# Nanobody mutants against a DUF2087 domain-containing protein

The starting design was a 120-residue nanobody (VHH), modelled with all three CDRs against a DUF2087 domain-containing protein from Mycoplasmatota. Every structure and binding effect described here was predicted by computation, not measured. Numbering runs sequentially along each chain, without an antibody scheme.

Target sequence: MKFDISDDDFNAFLETYVLSRTPLKFKEVPAKEKRKYMMLCMIIHHIDPTKIYHEFELNDILKPMVDDYVMIRRYLVDYGFLNREIDGSKYWVDCDLTEYSKFNKA

Starting nanobody: QVQLQESGGGLVQPGGSLRLSCTASESISSFYVIGWYRQISGKERELVARILFFGNRTDYSDSVKGRFTITRDNTKNTVYLQMNSLKRGDTAVYYCNAFRIRSGERQDIWGQGTQVTVSS

Backbone model:
Amino acid sequence: MKFDISDDDFNAFLETYVLSRTPLKFKEVPAKEKRKYMMLCMIIHHIDPTKIYHEFELNDILKPMVDDYVMIRRYLVDYGFLNREIDGSKYWVDCDLTEYSKFNKA
Amino acid sequence: QVQLQESGGGLVQPGGSLRLSCTASESISSFYVIGWYRQISGKERELVARILFFGNRTDYSDSVKGRFTITRDNTKNTVYLQMNSLKRGDTAVYYCNAFRIRSGERQDIWGQGTQVTVSS
Repeated sequence: MKFDISDDDFNAFLETYVLSRTPLKFKEVPAKEKRKYMMLCMIIHHIDPTKIYHEFELNDILKPMVDDYVMIRRYLVDYGFLNREIDGSKYWVDCDLTEYSKFNKA
Repeated sequence: QVQLQESGGGLVQPGGSLRLSCTASESISSFYVIGWYRQISGKERELVARILFFGNRTDYSDSVKGRFTITRDNTKNTVYLQMNSLKRGDTAVYYCNAFRIRSGERQDIWGQGTQVTVSS
């Protein structure tokens, strides 16, 4: 994991930024990197790790969760949760999801 | 290196039930997805049911919804497929499949298959 995230950190994030867990929906993309990272750790569990996605399919998953879904899609790649082809035609999960299990919905 | 062992296949009459088991040689909690596919003779292998462990979600194909139930027992490293109200169209070889990413490698692991025959 990129940050040391305590239960208190995560609980504060949930209270401030998460509107709903089922369905997953956020108020906004946090400005501070640690909070943004916690958001990404939650979102990755909603992306099917066995699929290869076109960008539009991935956008359709992200749109209901947050207004700025394009920014989130880019962060998922930049932080190493997803990988993609150089031309951006295909995206796939490229992280060890077991590292992020505490961010999964209960 | 990970092995999946299927059991519970056999011959059954239409309307009958069978329970398939898939036991992994490692903890099933290390896999992101475990499930069942089937290959009906002359067709491509298709998804039947799967568990996505980190969302506690289950996916079913439309053809089996309401009749088949997938469950897990982490203490036995086993995933079960309860098949009720079986139809002749459910005749197939059923395969267990498990997926994860470990050490940067995508691991897509298949069992050897178990035959289910629904006959009258």

The binder's V33 (CDR1) and F99 (CDR3) rested on target loop residues P49 and T50, while R50 (CDR2) formed a salt bridge with D48 and a hydrogen bond to T50. The binder's Y32, I101 and R106 met the target stretch from V93 to L97, and its F54 lay against helical residues including H45. Each mutant was built on, and compared with, the current lead, meaning the best design up to that point.

## Y32→M and F54→L

Y32 lay against the target's P49, D96 and L97, hydrogen-bonding to D96 and the backbone of C95 and L97. F54 touched H45, L97, T98 and S101. With both replaced, the modelled interaction got much stronger, and this mutant became the current lead.

M32 kept P49 and L97 without the hydrogen bonds, L54 touched only S101, and the binder's I101 gained contact with C95. Flexible methionine may fit this nonpolar patch better than a rigid ring, though neither mutation was tested alone.

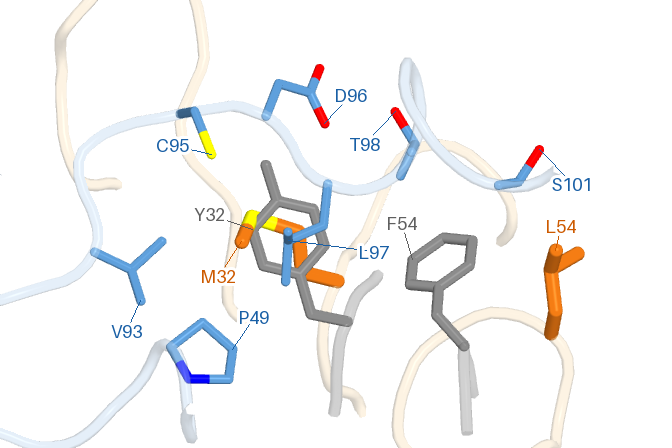
Y32→M and F54→L near target P49, L97 and S101, with old side chains gray, new ones orange and target residues blue. Each close-up shows one of several predicted models, with close polar atoms joined by dashes; only those that persist from model to model count as bonds in the text.

## M32→I, F53→W and R106→W

M32 sat on the target's P49 and L97, F53 grazed N104, and R106 hydrogen-bonded to the backbone of P49 and V93. The combination was predicted to be severely deleterious. No reliable pose emerged. Tryptophan cannot reproduce arginine's spread of hydrogen-bond donors, which is one possible cause.

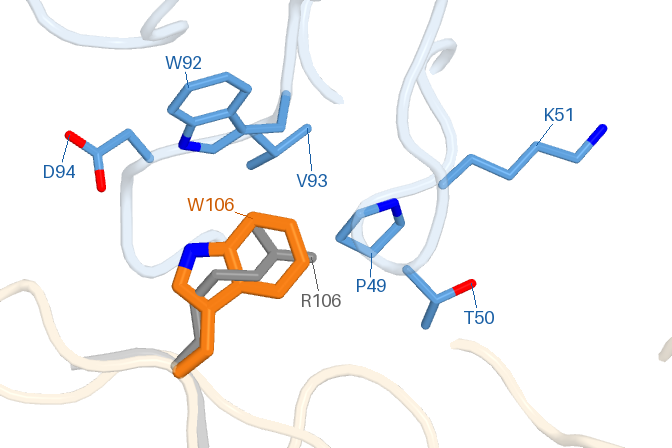
R106→W, overlaid on the earlier pose, near target P49 and V93.

## V33→H and I101→M

V33 touched the target's P49 and T50, and I101 lay along V93, D94 and C95. This mutant was expected to be a far weaker binder. The model could not place it with confidence. A larger, polar histidine might crowd the loop, or methionine might fit less snugly than isoleucine.

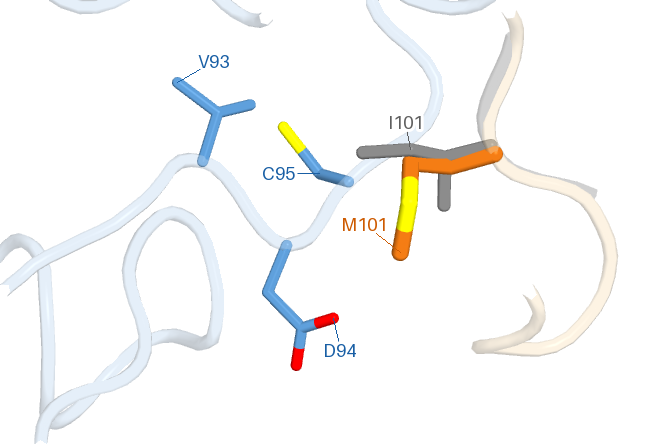
I101→M, overlaid on the earlier pose, beside target V93, D94 and C95.

## F53→L, L54→I and F99→V

F53 only brushed the target's N104, L54 met S101, and F99 covered P49 and T50. The mutant was far inferior by the score and had no dependable pose. Valine may be too short to cover the loop as phenylalanine did, but the CDR2 mutations could also have contributed.

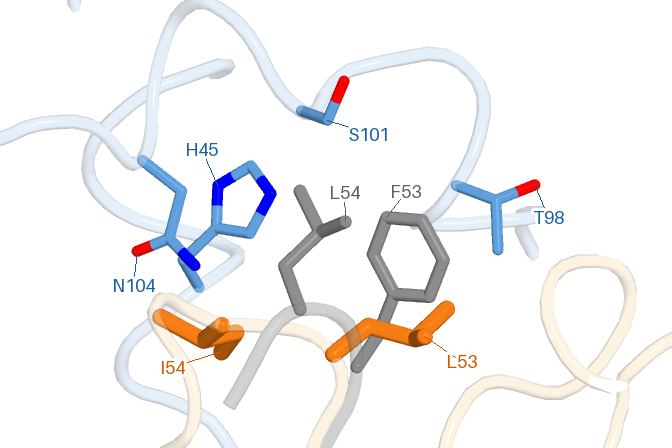
L54→I and F53→L, overlaid on the earlier pose, near target H45, S101 and N104.

## L54→Y and D108→N

L54 touched the target's S101, whereas D108 in CDR3 had no consistent partner. The pair was predicted to be roughly neutral and was not kept. Y54 reached H45 and L97, and N108 made no steady contact. The ring may simply have traded one modest contact area for another.

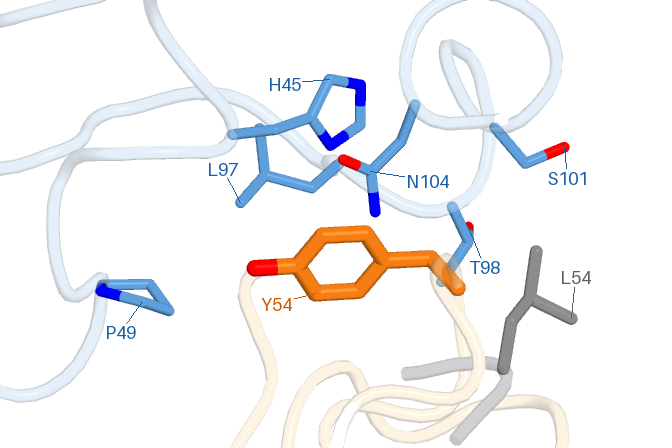
L54→Y near target H45, L97 and S101.

## L54→Y and G55→I

L54 again started from its contact with the target's S101, and neighbouring G55 had no stable contact. The modelled interaction got stronger, making this the current lead.

Y54 lay against H45, P49 and L97, and I55 against H45 and N104, although the binder's V33 lost P49. Since L54→Y had brought no gain alongside D108→N, the added nonpolar surface of I55 probably helped, perhaps jointly with the tyrosine.

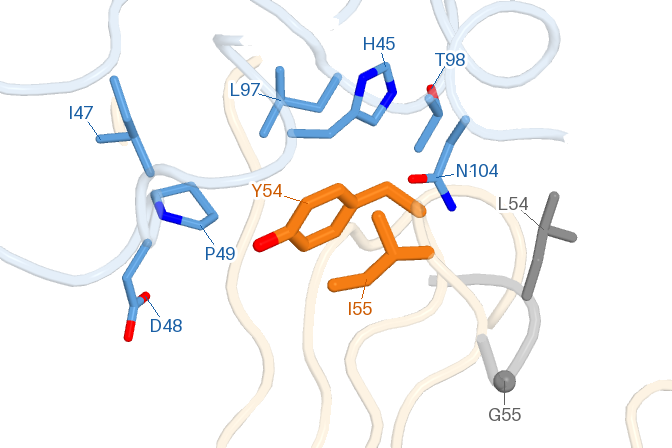
L54→Y and G55→I near target H45, P49, L97 and N104, with the old binder overlaid on the new pose.

## F31→Y and Y54→D

F31 in CDR1 skimmed the target's T98, while Y54 contacted H45, P49 and L97. These mutations were predicted to be strongly deleterious. The pose became uncertain, plausibly because aspartate put a negative charge on a largely nonpolar patch near the target's D48.

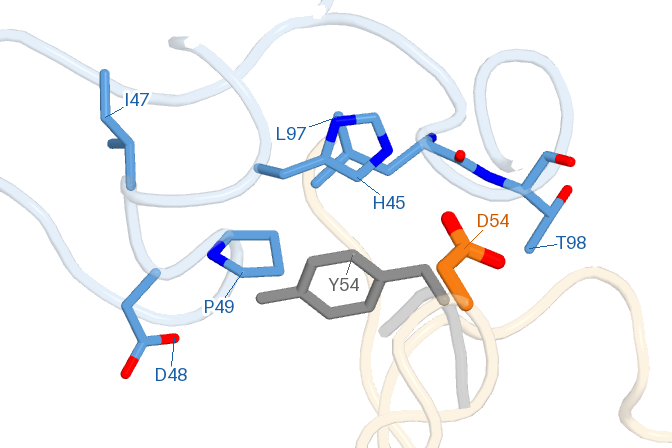
Y54→D, overlaid on the earlier pose, near target H45, D48, P49 and L97.

## F99→M, I101→L and R106→K

In CDR3, F99 covered the target's P49 and T50, and I101 lined V93 to C95. R106 bonded to the P49 and V93 backbone and also leaned on W92. A much weaker binder was expected from this mutant, which lacked a trustworthy pose. All three mutations were conservative, suggesting that exact shape matters somewhere in this group.

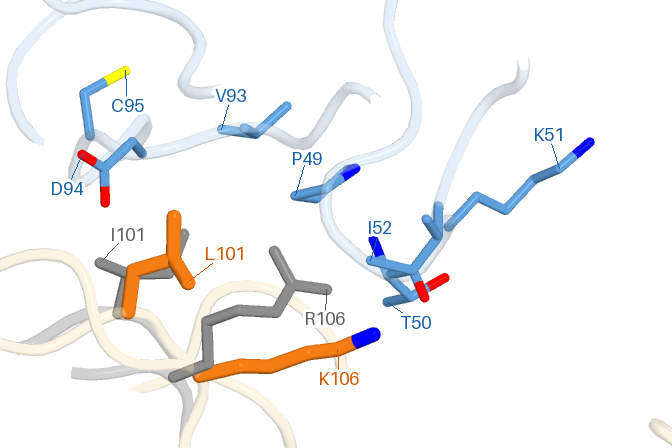
I101→L and R106→K, overlaid on the earlier pose, near target P49, V93 and C95.

## Y54→G and I55→M

Y54 rested on the target's H45, P49 and L97, and I55 on H45 and N104. By the score, the mutant was greatly inferior.

The G54 backbone hydrogen-bonded to H45 and N104. M55 spread along H45 to D48 and made a backbone hydrogen bond to N104, while the binder's R106 lost W92. The new contacts apparently could not replace those lost, including the cover over P49 and L97.

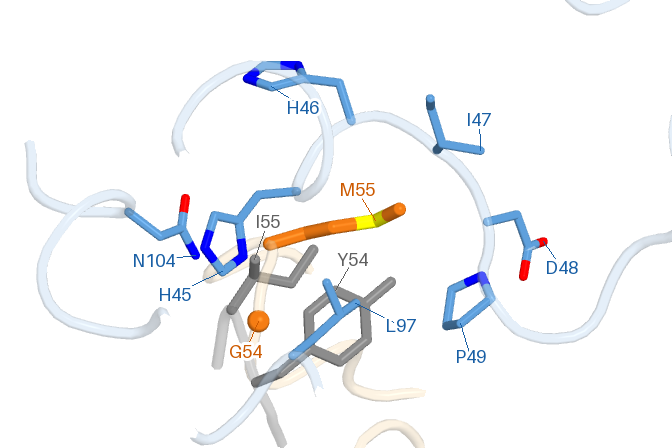
Y54→G and I55→M near target H45 to P49, L97 and N104.

## M32→Q and I101→K

M32 contacted the target's P49 and L97, and I101 contacted V93, D94 and C95. The modelled interaction got far weaker.

Q32 kept L97 and hydrogen-bonded to D96 but lost P49. K101 still touched D94 and C95 and formed a salt bridge with D94, but lost V93. The binder's R106 also left W92. Polar groups pay to shed water, so the new bonds probably did not repay the lost nonpolar contact.

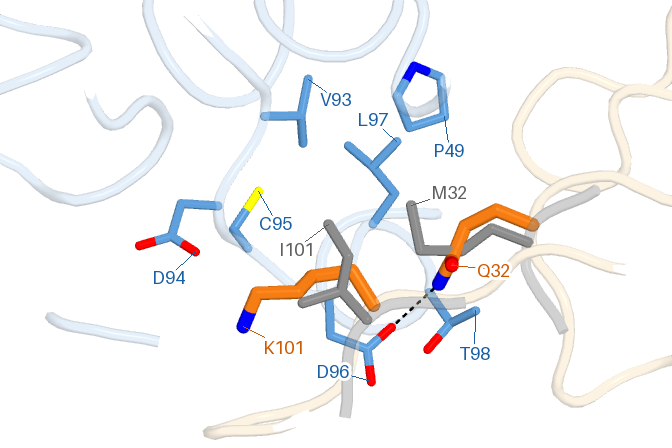
I101→K and M32→Q near target P49 and V93 to L97.

## Y54→R and I55→V

Y54 and I55 shared the target's H45, with Y54 also reaching P49 and L97, and I55 reaching N104. The prediction was strongly deleterious, with no settled pose. Arginine's charge may suit this patch poorly, and valine offers less surface than isoleucine.

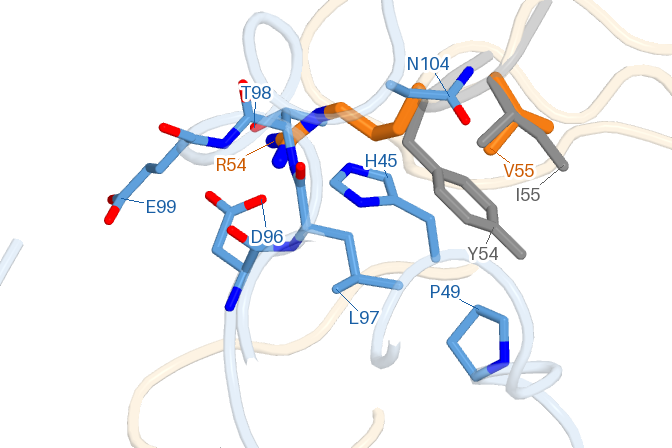
Y54→R and I55→V, overlaid on the earlier pose, near target H45, L97 and N104.

## Y54→V and I101→T

Y54 spanned the target's H45, P49 and L97, while I101 ran along V93 to C95. The result was expected to be a much weaker binder.

V54 touched H45, L97, T98 and S101 and made a backbone hydrogen bond to N104, but missed P49. T101 retained only C95. As leucine had been tolerated at 54 without reaching P49, the smaller, polar T101 is a reasonable suspect.

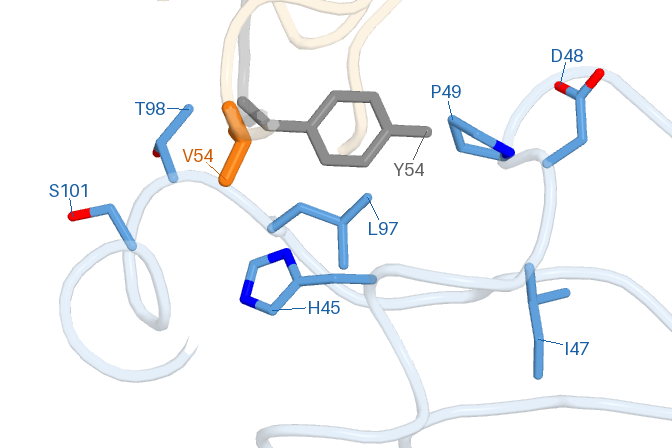
Y54→V near target H45, P49, L97 and S101.

## M32→R and F99→T

M32 and F99 both sat on the target's P49, with M32 also on L97 and F99 on T50. This mutant proved far inferior by the score and could not be placed reliably. Proline's ring offers a nonpolar face, which charged and small polar side chains would probably cover badly.

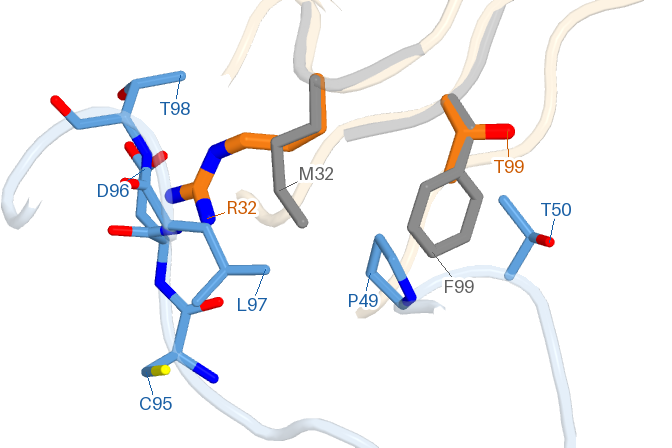
M32→R and F99→T, overlaid on the earlier pose, near target P49, T50 and L97.

## R50→L and I101→K

The binder's R50 paired with the target's D48 and hydrogen-bonded to T50, and I101 lay on V93 to C95. The modelled interaction weakened sharply, and the pose was doubtful. Leucine can form neither of arginine's bonds, but I101→K had already appeared in a poor mutant, so either could be responsible.

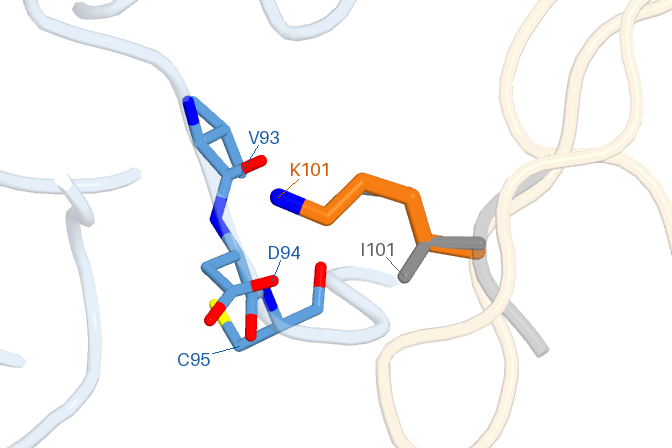
I101→K, overlaid on the earlier pose, beside target V93, D94 and C95.

## R57→K, S103→R and D108→N

Neither R57 in CDR2 nor S103 and D108 in CDR3 had a lasting contact with the target. Together the mutations were predicted to be beneficial, and the mutant became the current lead.

The new residues made no steady contacts either, so contacts do not explain the gain. Loop conformation, or added positive charge near an acidic site, might be involved.

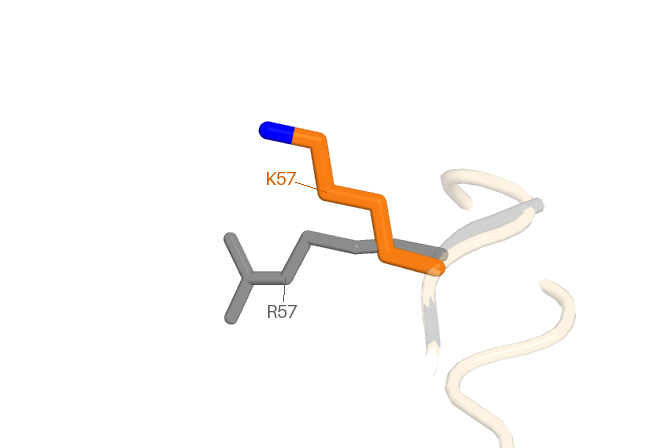
R57→K, with no target residue close enough to be drawn.

## R50→H, F99→L and R106→T

The binder's R50 bonded to the target's D48 and T50, F99 covered P49 and T50, and R106 engaged W92 and the P49 and V93 backbone. The mutant was expected to bind far more weakly.

L99 kept the same partners, but H50 only grazed D48 and T50, T106 had no stable contact, and the binder's I101 lost V93. The shorter side chains probably could not reach the groups that the arginines had held.

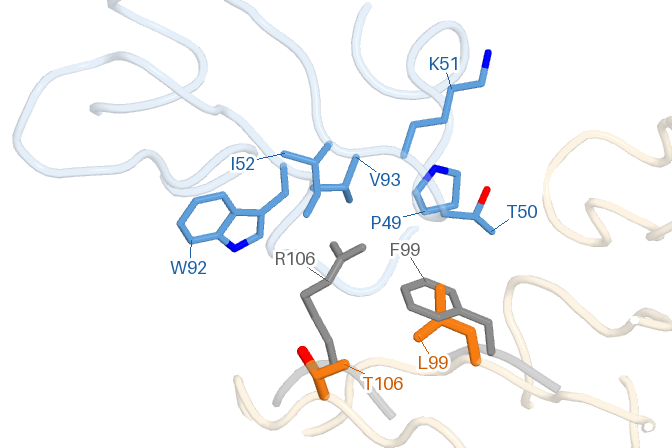
R106→T and F99→L near target P49, T50, W92 and V93.

## M32→Y and K57→R

Both mutations restored starting residues. In the current lead, M32 touched the target's P49, D96 and L97, and K57 had no steady partner. The reversion was predicted to be highly deleterious.

Y32 touched the same residues and hydrogen-bonded to D96 and the L97 backbone, while R57 still lacked a partner. Together with the first mutant, this suggests that methionine fits better despite tyrosine's bonds, although an indirect effect of position 57 remains possible.

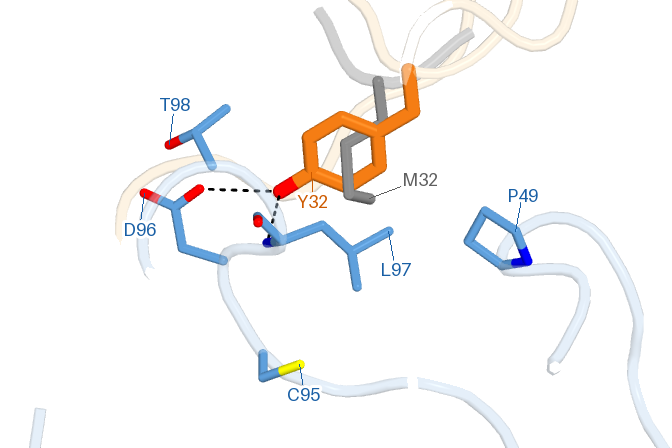
M32→Y near target P49, D96 and L97.

## F99→N, I101→K and R106→Y

F99 lay on the target's P49 and T50, I101 on V93 to C95, and R106 on W92 while bonding to the P49 and V93 backbone. The modelled interaction got much weaker, and no convincing pose was found. CDR3 probably lost both nonpolar cover and arginine's hydrogen bonds.

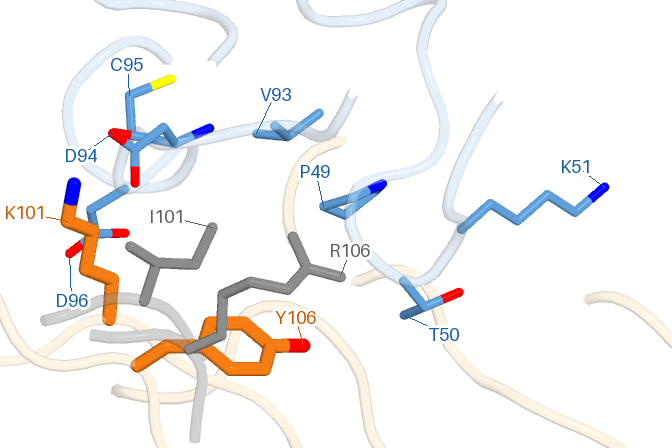
R106→Y and I101→K, overlaid on the earlier pose, near target P49, V93 and D94.

## The final design and what the target wants

The best design carried Y32→M, F54→Y, G55→I, R57→K, S103→R and D108→N. It had a confidently modelled interface and was expected to be a much stronger binder than the start.

Final nanobody: QVQLQESGGGLVQPGGSLRLSCTASESISSFMVIGWYRQISGKERELVARILFYINKTDYSDSVKGRFTITRDNTKNTVYLQMNSLKRGDTAVYYCNAFRIRRGERQNIWGQGTQVTVSS

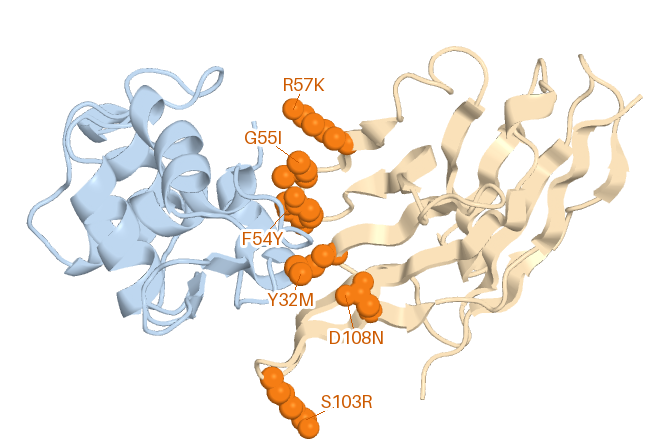
The final complex, with the target pale blue, the binder pale orange and side chains differing from the start as orange spheres.

The predictions favored nonpolar cover around the target's P49 and L97: flexible methionine at binder position 32, phenylalanine at 99 over P49 and T50, and small valine at 33 beside T50. In CDR2 they favored tyrosine at 54 together with isoleucine at 55, against H45. Isoleucine at 101 suited V93 to C95.

They also favored keeping two long polar anchors on the binder, R50 for the target's D48 and T50, and R106 for the P49 and V93 backbone. The binder's K57, R103 and N108 were favored as a set, without steady contacts.

The predictions argued against charged or small polar side chains at 32, 54, 99 and 101, against replacing either anchor, and against trading nonpolar contact for an extra hydrogen bond or salt bridge. Because mutations always came in groups, these preferences are inferences about individual positions.